Scientist: The target is an AfsR/SARP family transcriptional regulator from Micromonosporaceae.

Target, with residues cited unprefixed: MTVQFRVLGPPEVVRNGRVVPLGGPKQQALLALFLLRPNRFVAAGWLVDALWDARPPASAQTTLRTYVAGLRRAVEPQRSHREPARVLRSHPRGYELRVDADAVDADGVLGG

Starting antibody Fv, numbered sequentially along its heavy (H:) and light (L:) chains: VH: EVQLVESGGGLVKPGGSLKLSCAASGFTFSHYYMSWVRQTPEKRLEWVAMIYDDGSYKYYPDSVKGRFTISRDNAKNTLYLQMSSLRSEDTAMYYCARVDEEMSLDYWGQGTLVTVSS VL: DIQMTQSPASQSASLGESVTITCLASQTVEDSVAWYQQKPGKSPQLLIYAASHLYDGVPSRFSGSGSGTKFSFKISSLQAEDFVSYYCQQDYTVPFTFGGGTKLEIK

The predicted pose of the binder on its target:
Amino acid sequence: MTVQFRVLGPPEVVRNGRVVPLGGPKQQALLALFLLRPNRFVAAGWLVDALWDARPPASAQTTLRTYVAGLRRAVEPQRSHREPARVLRSHPRGYELRVDADAVDADGVLGG
Amino acid sequence: EVQLVESGGGLVKPGGSLKLSCAASGFTFSHYYMSWVRQTPEKRLEWVAMIYDDGSYKYYPDSVKGRFTISRDNAKNTLYLQMSSLRSEDTAMYYCARVDEEMSLDYWGQGTLVTVSS
Amino acid sequence: DIQMTQSPASQSASLGESVTITCLASQTVEDSVAWYQQKPGKSPQLLIYAASHLYDGVPSRFSGSGSGTKFSFKISSLQAEDFVSYYCQQDYTVPFTFGGGTKLEIK
């Protein structure tokens, strides 16, 4: 199964040649935030501040976990129950989106 | 059925070394993070180490950092803990534990006893 | 390091009663708290993760709540097998620290 990310226009997950639904604007924004820092640690606090313009609701952490779970289903639908995610990985206090070098669709940038 | 079986515990003098093993079965070992947790004679639980599924990250508390090394051999479904410069306060039952996606320890082995005494 | 202060250290109760155990974190751990049960001579077993989520197969009489720094673990309608030890743990940041434990004894 091949997972790719489209970054020209609204960010999208493409799995086996098909666009996978991500849900609403916050979930799309979350994917965009991870794609700003591919293969790097991204702090959960930074994501919360960015998603809610530094005005997070009391439920922000729970909502972020729900959005992360949604992204995980989009990028790793075959993952067994309880297995740690291998593409959108958890770290203490944050996450890391692992992106193969050829997995981002950026016209003229990756292909030359 | 998930099973985790620790071995390699024993009696060792202060300053000595010991290598613990944990044999895993009943799940795809190479897809899970793994951890070591110890329980002291006073029944306190202390997290000791965590290693990611591919070995890419390893974490330790300051109390064992530089003395203990967690490692894994995914081809053998085995987790290891190399302990060196052992101290009396390292005396404990050492448990191997599986780490789930929420960082919780959802399966534990039976433990192997390490006693450090002069 | 984040200290987890668990209380009480021991608690007596009768069959069918309810008990509540508390853990206080020295800093926010958001909802990253797990609760474990340990029977004598056995290893711990996961009951609750992410403060309030029941692990698979755990009876519904067990529950957890809280966020930030204060967390509660409740057993409703105590059964004979519940009179064992319980531990909280934060898994928010390394080092992942445990509470001191609570031994539940039958009255």
């Amino acid at each position: 199964m091949t997972v790719q990310f489209r970054v020209l226009g609204p960010p999208e997950v493409v799995r086996n040649g098909r666009v996978v639904p991500l849900g609403g604007p916050k979930q799309q924004a979350l994917l965009a935030l991870f794609l700003l820092r591919p293969n790097r640690f991204v702090a959960a606090g930074w994501l919360v501040d960015a998603l809610w313009d530094a005005r997070p609701p009391a439920s922000a952490q729970t909502t972020l976990r729900t959005y992360v779970a949604g992204l995980r289903r989009a990028v790793e639908p075959q993952r067994s129950h309880r297995e740690p995610a291998r593409v959108l990985r958890s770290h203490p206090r944050g996450y890391e989106l692992r992106v193969d070098a050829d997995a981002v669709d950026a016209d003229g940038v990756l292909g030359g | 059925e998930v099973q985790l079986v620790e071995s390699g515990g024993g009696l060792v003098k202060p300053g000595g070394s010991l290598k613990l093993s944990c044999a895993a079965s009943g799940f795809t070992f190479s897809h899970y993070y793994m951890s070591w947790v110890r329980q002291t004679p006073e029944k306190r639980l202390e997290w000791v180490a965590m290693i990611y599924d591919d070995g890419s990250y390893k974490y330790y508390p300051d109390s064992v950092k530089g003395r203990f090394t967690i490692s894994r051999d995914n081809a053998k479904n085995t987790l290891y803990l190399q302990m060196s410069s052992l101290r009396s306060e390292d005396t404990a039952m050492y448990y191997c534990a599986r780490v789930d996606e929420e960082m919780s320890l959802d399966y534990w082995g039976q433990g192997t006893l390490v006693t450090v005494s002069s | 390091d984040i200290q987890m202060t668990q209380s009480p250290a021991s608690q007596s109760a009768s069959l069918g009663e309810s008990v509540t155990i508390t853990c206080l974190a020295s800093q926010t751990v958001e909802d990253s708290v797990a609760w474990y049960q340990q029977k004598p001579g056995k290893s711990p077993q996961l009951l609750i993760y992410a403060a309030s989520h029941l692990y698979d197969g755990v009876p519904s009489r067990f529950s957890g709540s809280g966020s930030g720094t204060k967390f509660s673990f409740k057993i409703s309608s105590l059964q004979a097998e519940d009179f064992v030890s319980y531990y909280c743990q934060q898994d928010y940041t390394v080092p992942f620290t445990f509470g001191g434990g609570t031994k539940l004894e039958i009255k």

Colleague: All structures and binding changes here come from a model's predictions, not from measurements.

Scientist: What does H:S56->G do?

Colleague: The serine hydrogen-bonds to R89. Its removal is predicted to be tolerated, without a gain, so the parent stays. Glycine makes no steady contact, suggesting that this bond is dispensable.

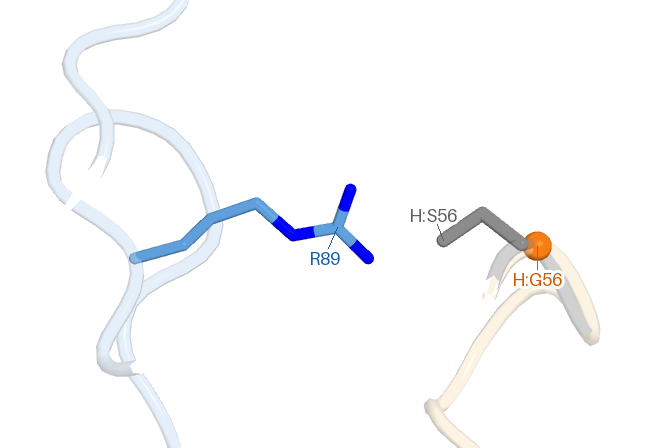
H:S56->G near R89, with the old side chain gray, the new residue orange and target residues blue. These views use one predicted model apiece and draw its polar contacts as dashes; the text counts only contacts that most of the models share.

Scientist: And H:Y32->G/H:Y52->E/H:Y57->W?

Colleague: H:Y32 lies against R82, E83 and P84. The other tyrosines contact R89 and H91, with H:Y52 hydrogen-bonding to H91 and the S90 backbone. The calculation disfavors this mutant. Glycine only grazes P84, tryptophan meets F41 and H91, and glutamate pairs with R89 but approaches E96. Lost packing and charge repulsion may both contribute.

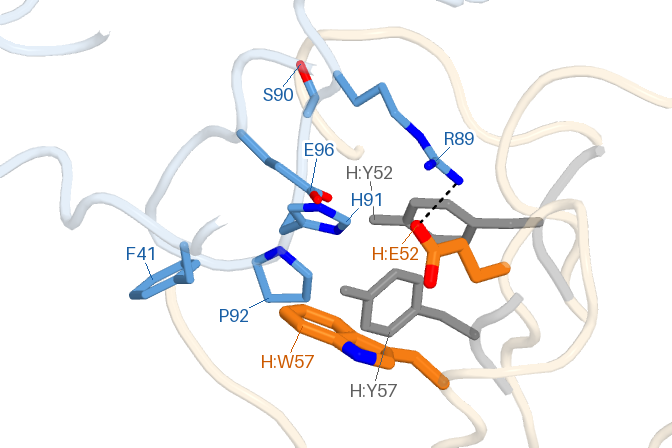
H:Y52->E/H:Y57->W with F41, R89, H91 and E96.

Scientist: What about H:Y32->L/H:D53->I/L:D56->E?

Colleague: H:Y32 covers the R82–P84 loop, H:D53 skims R86 and R89, and L:D56 bonds to H81 and R82. By the model, this mutant is far less likely to bind. It cannot be placed reliably on the target, so contacts offer no explanation.

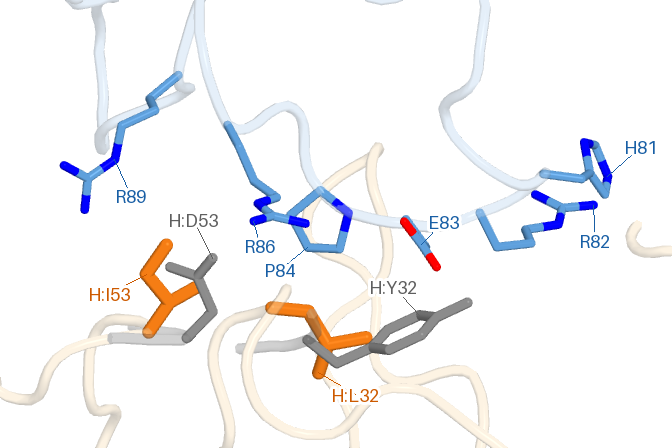
H:Y32->L/H:D53->I laid onto the parent's pose, near R82, P84, R86 and R89.

Scientist: How does H:S56->T/H:D100->E/L:D31->E fare?

Colleague: These residues respectively hydrogen-bond to R89, rest against R82 and form a salt bridge with R65. The prediction hardly moves, and the starting design remains the parent. Threonine keeps its bond, while both longer acids nearly lose contact. New interactions between L:Y49 and R82 may compensate.

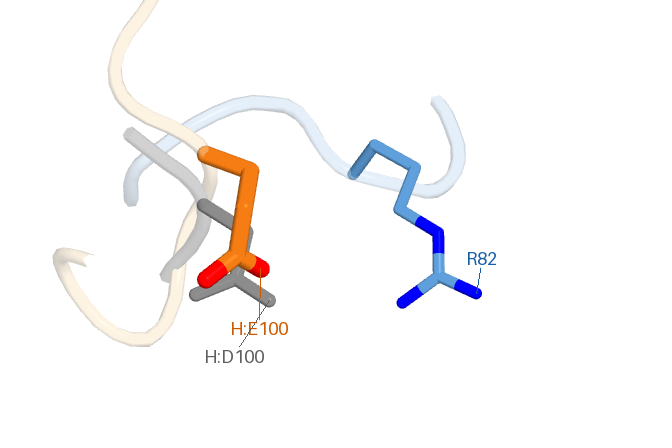
H:D100->E beside R82.

Scientist: H:H31 touches and hydrogen-bonds to E83 and R86. What happens with H:H31->R?

Colleague: It is predicted to be advantageous and becomes the parent. Arginine forms salt bridges with E76 and E83, while R86 gains bonds to H:D53 and the H:S30 backbone. Reaching the acids with a long, positive side chain apparently outweighs lying close to the like-charged R86.

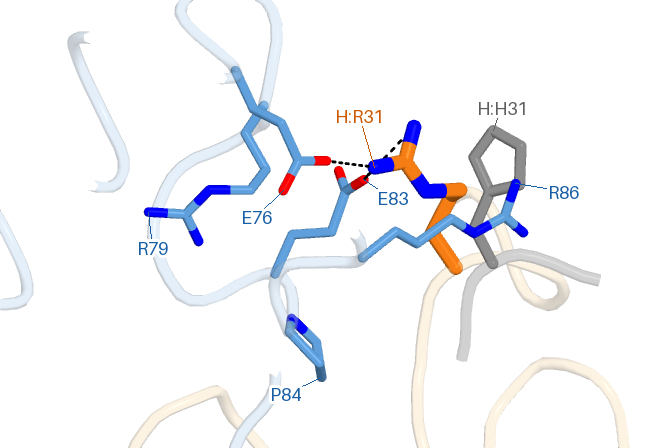
H:H31->R among E76, E83 and R86.

Scientist: And H:Y32->W, where the tyrosine lies on R82, E83 and P84?

Colleague: The calculation favors it, so it joins H:R31 in the parent. Tryptophan contacts the same three residues, and its broader ring probably covers them better. Nearby, R82 trades its salt bridge with L:D56 for one with H:D106.

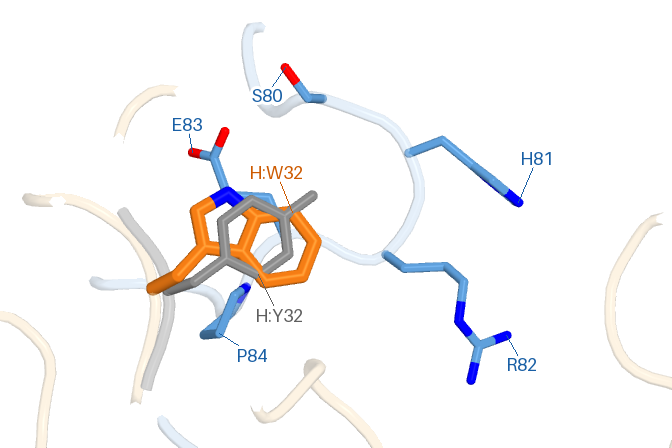
H:Y32->W against the target's S80–P84 stretch.

Scientist: What does H:D106->S do, given that bridge to R82?

Colleague: The model makes this mutant less likely to bind. Serine has no lasting contact, and H:E102 leaves R65 for R82. Removing one acid seems to draw another away from its own partner.

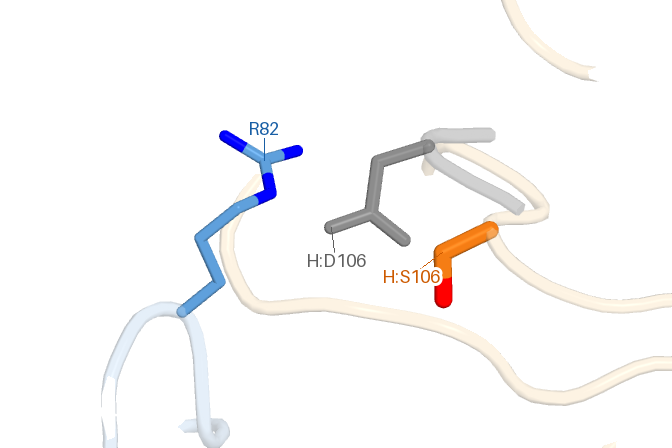
H:D106->S beside R82.

Scientist: What of H:Y52->R/H:D100->R/L:Y55->F?

Colleague: H:Y52 engages the R89–H91 strand. The other two touch R82, with H:D100 now forming a salt bridge. The combination is predicted to be severely damaging, and no dependable binding arrangement emerges. Adding two positive charges against an arginine-rich surface is a plausible cause, though no change is isolated.

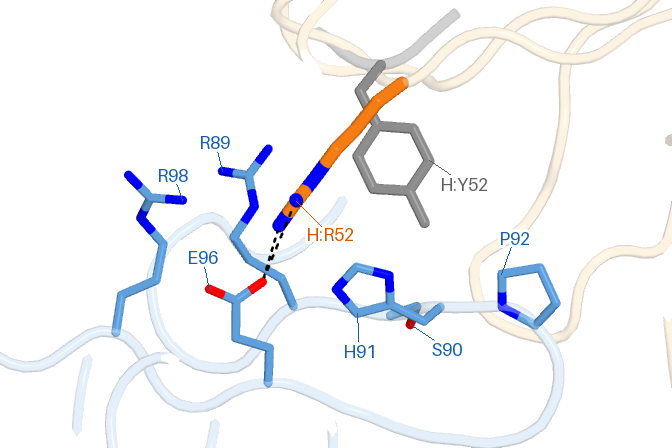
H:Y52->R with R89, H91, E96 and R98.

Scientist: And H:Y33->H/H:Y52->R/H:S104->D?

Colleague: H:Y33 sits on P84, H:Y52 holds the strand, and H:S104 brushes R82. This mutant is disfavored by the calculation. The antibody shifts: histidine takes over the hydrogen bonds to S90 and H91, arginine keeps only packing against H91, and aspartate finds no stable partner. Bonds to R86 disappear, so the rearrangement may loosen the hold on the loop.

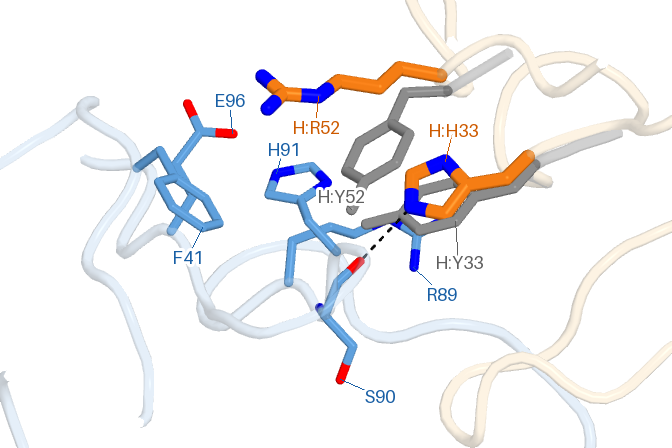
H:Y52->R/H:Y33->H near R89, S90 and H91, with the parent laid onto the new pose.

Scientist: H:W32 spans R82 to P84. How does H:W32->K compare?

Colleague: Binding becomes less likely, by the model. Lysine makes no persistent contact, and H:Y33 loses P84. A flexible, charged chain probably cannot replace a flat ring here, even with E83 nearby.

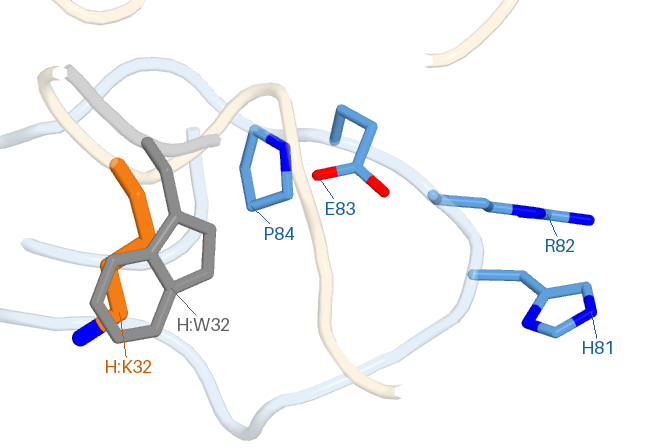
H:W32->K beside H81, R82, E83 and P84.

Scientist: What about H:V99->Q, where valine only grazes P84?

Colleague: It is predicted to be damaging. Glutamine grazes P84 too, so the contacts do not explain the result.

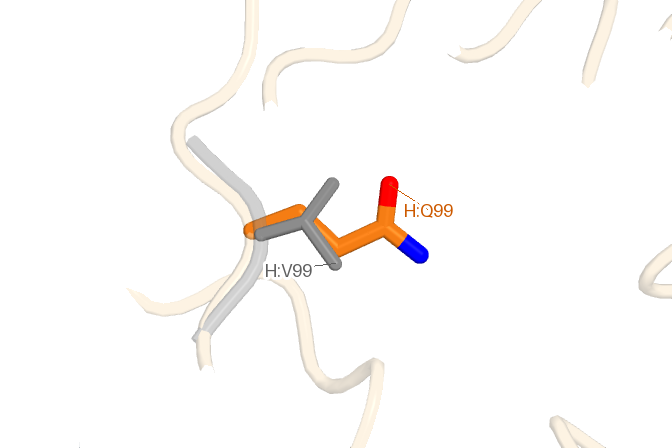
H:V99->Q, with no target residue close enough to be drawn.

Scientist: H:D100 lies against R82 and pairs with its charge. What follows from H:D100->S?

Colleague: The calculation disfavors it. Serine scarcely reaches R82 or P84, H:D106 also loses its bridge, and H:E102 again switches from R65 to R82. The acids around R82 appear to work as a network.

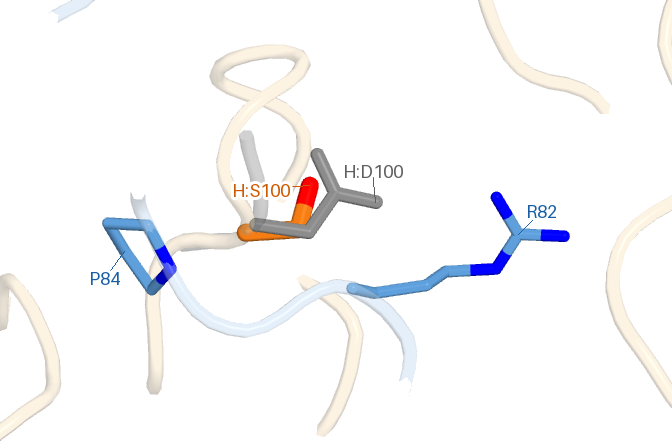
H:D100->S near R82 and P84.

Scientist: And H:E102->L, at the glutamate that pairs with R65?

Colleague: This mutant is less likely to bind, according to the model. Leucine makes only glancing contact with R65, which L:A50 also loses. That helical arginine seems to need a countercharge more than a hydrophobic neighbor.

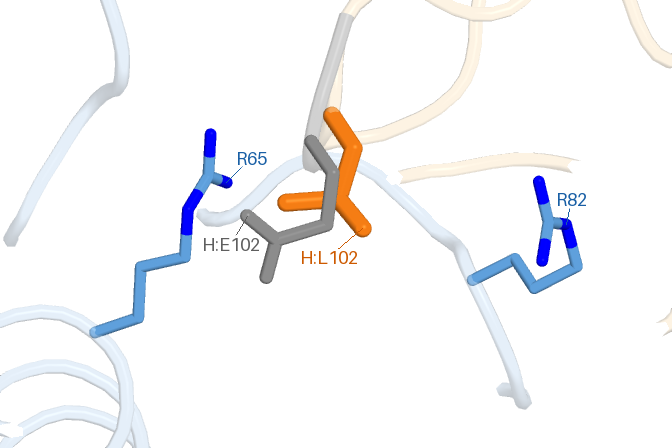
H:E102->L with R65 and R82.

Scientist: How about H:R31->Y/H:Y33->S/H:S56->T?

Colleague: The parent residues contact E83, P84 and R89, respectively. The calculation strongly disfavors the mutant, so the parent still carries just H:R31 and H:W32 as changes. Tyrosine rests on E83 and R86, serine nearly loses P84, and threonine keeps its bond. Since H:T56 appears in an earlier tolerated mutant, the lost charge and ring are likelier causes.

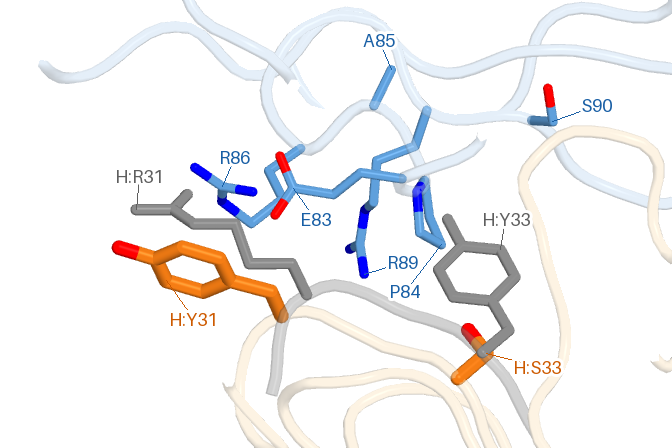
H:R31->Y/H:Y33->S near E83, P84 and R86.

Scientist: What does L:H53->Y/L:Y92->F/L:T93->D do?

Colleague: L:H53 just reaches T62. The other two lie against R93, with L:Y92 making a backbone-to-backbone hydrogen bond. This set is predicted to be advantageous, and all three enter the parent. Tyrosine settles against T62, phenylalanine preserves the old contacts, and aspartate adds a salt bridge to R93. The new packing and charge pair could each help, but their shares cannot be separated.

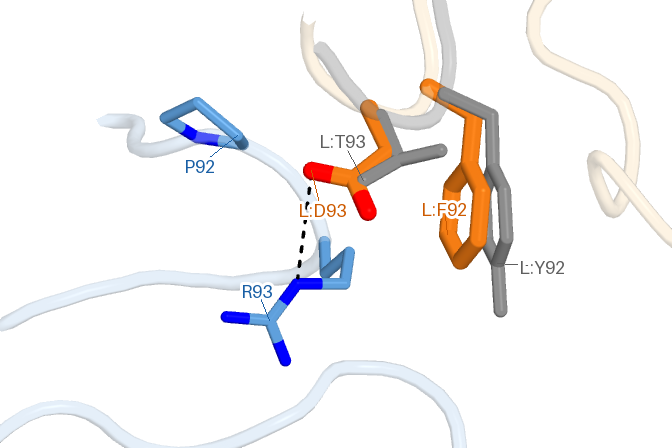
L:Y92->F/L:T93->D beside P92 and R93.

Scientist: And H:E101->I/H:E102->D/L:E30->F?

Colleague: H:E101 pairs with R72 and R79 and bonds to the R82 backbone, H:E102 pairs with R65, and L:E30 touches Q61. The calculation is indifferent, leaving the parent in place. Isoleucine keeps that backbone bond and nestles against R72, R82, P84 and A85. Aspartate bridges R65 and R82, while phenylalanine covers A44, G45, V48 and Q61. Added packing may offset the lost salt bridges.

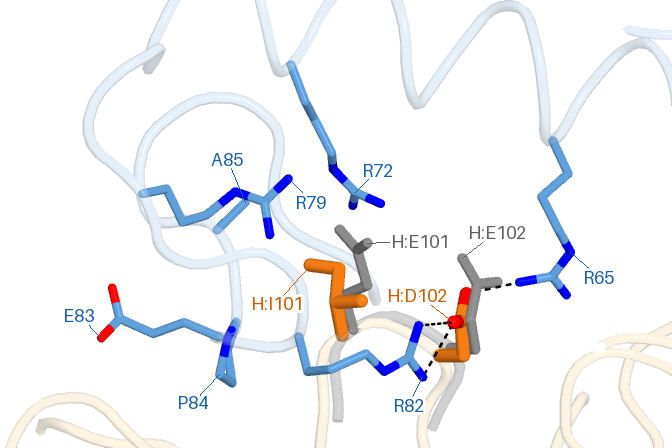
H:E101->I/H:E102->D among R65, R72, R79 and R82.

Scientist: What happens with H:V99->L/H:D100->Q/L:Y49->Q?

Colleague: H:V99 skims P84, H:D100 pairs with R82, and the framework residue L:Y49 leans on that arginine. The mutant is disfavored by the calculation. Both glutamines contact R82, and L:D56 regains its salt bridge, but those from H:D100 and H:D106 vanish. As with serine, neutralizing H:D100 may disrupt the network.

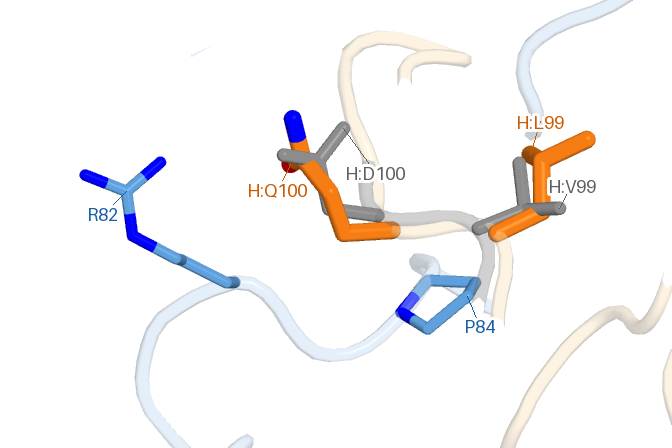
H:D100->Q/H:V99->L near R82 and P84.

Scientist: And H:Y57->V/L:D93->N/L:V94->T?

Colleague: H:Y57 rests on H91, L:D93 pairs with R93, and L:V94 brushes P92. These changes are predicted to be tolerated, without advantage, and are not kept. Valine only grazes R89, asparagine touches R93 without a salt bridge, and threonine still brushes P92. H:D54 loses its bridge to R89, while L:F96 regains P92. Either that packing compensates or the lost contacts matter little.

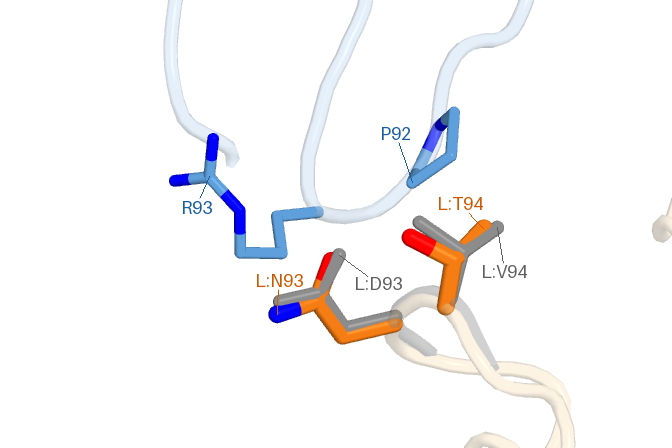
L:D93->N/L:V94->T beside P92 and R93.

Scientist: Which design comes out best overall?

Colleague: The one carrying H:H31->R/H:Y32->W/L:H53->Y/L:Y92->F/L:T93->D. By the model, it is far more likely to bind than the start, and its interface is confidently predicted.

Its sequence is: VH: EVQLVESGGGLVKPGGSLKLSCAASGFTFSRWYMSWVRQTPEKRLEWVAMIYDDGSYKYYPDSVKGRFTISRDNAKNTLYLQMSSLRSEDTAMYYCARVDEEMSLDYWGQGTLVTVSS VL: DIQMTQSPASQSASLGESVTITCLASQTVEDSVAWYQQKPGKSPQLLIYAASYLYDGVPSRFSGSGSGTKFSFKISSLQAEDFVSYYCQQDFDVPFTFGGGTKLEIK

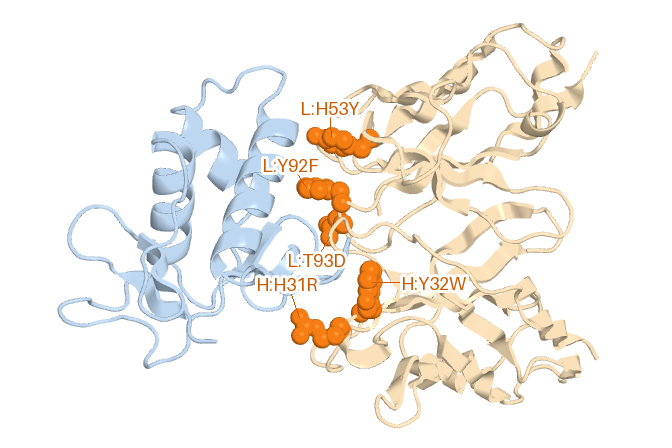
The whole final complex, with the target pale blue, the binder pale orange and side chains that differ from the start as orange spheres.

Scientist: So what does this target want from a binder?

Colleague: The predictions favor acids facing its arginines and aromatic rings on its exposed loop and strand. H:D100 and H:D106 hold R82, apparently freeing H:E102 for R65. Tryptophan is preferred at H:32 against R82–P84, and arginine at H:31 near E83. Combined changes also support keeping H:Y33 on P84 and H:Y52 on R89–H91, and adopting L:Y53, L:F92 and L:D93 together against T62 and R93.

There appears to be more freedom at H:56 and, in the combinations tried, at H:57, H:101, L:30 and L:93. The predictions argue against neutralizing H:D100, H:E102 or H:D106, removing the ring at H:32, putting glutamine at H:99, or introducing arginine at H:52 or H:100, where the target is already positive.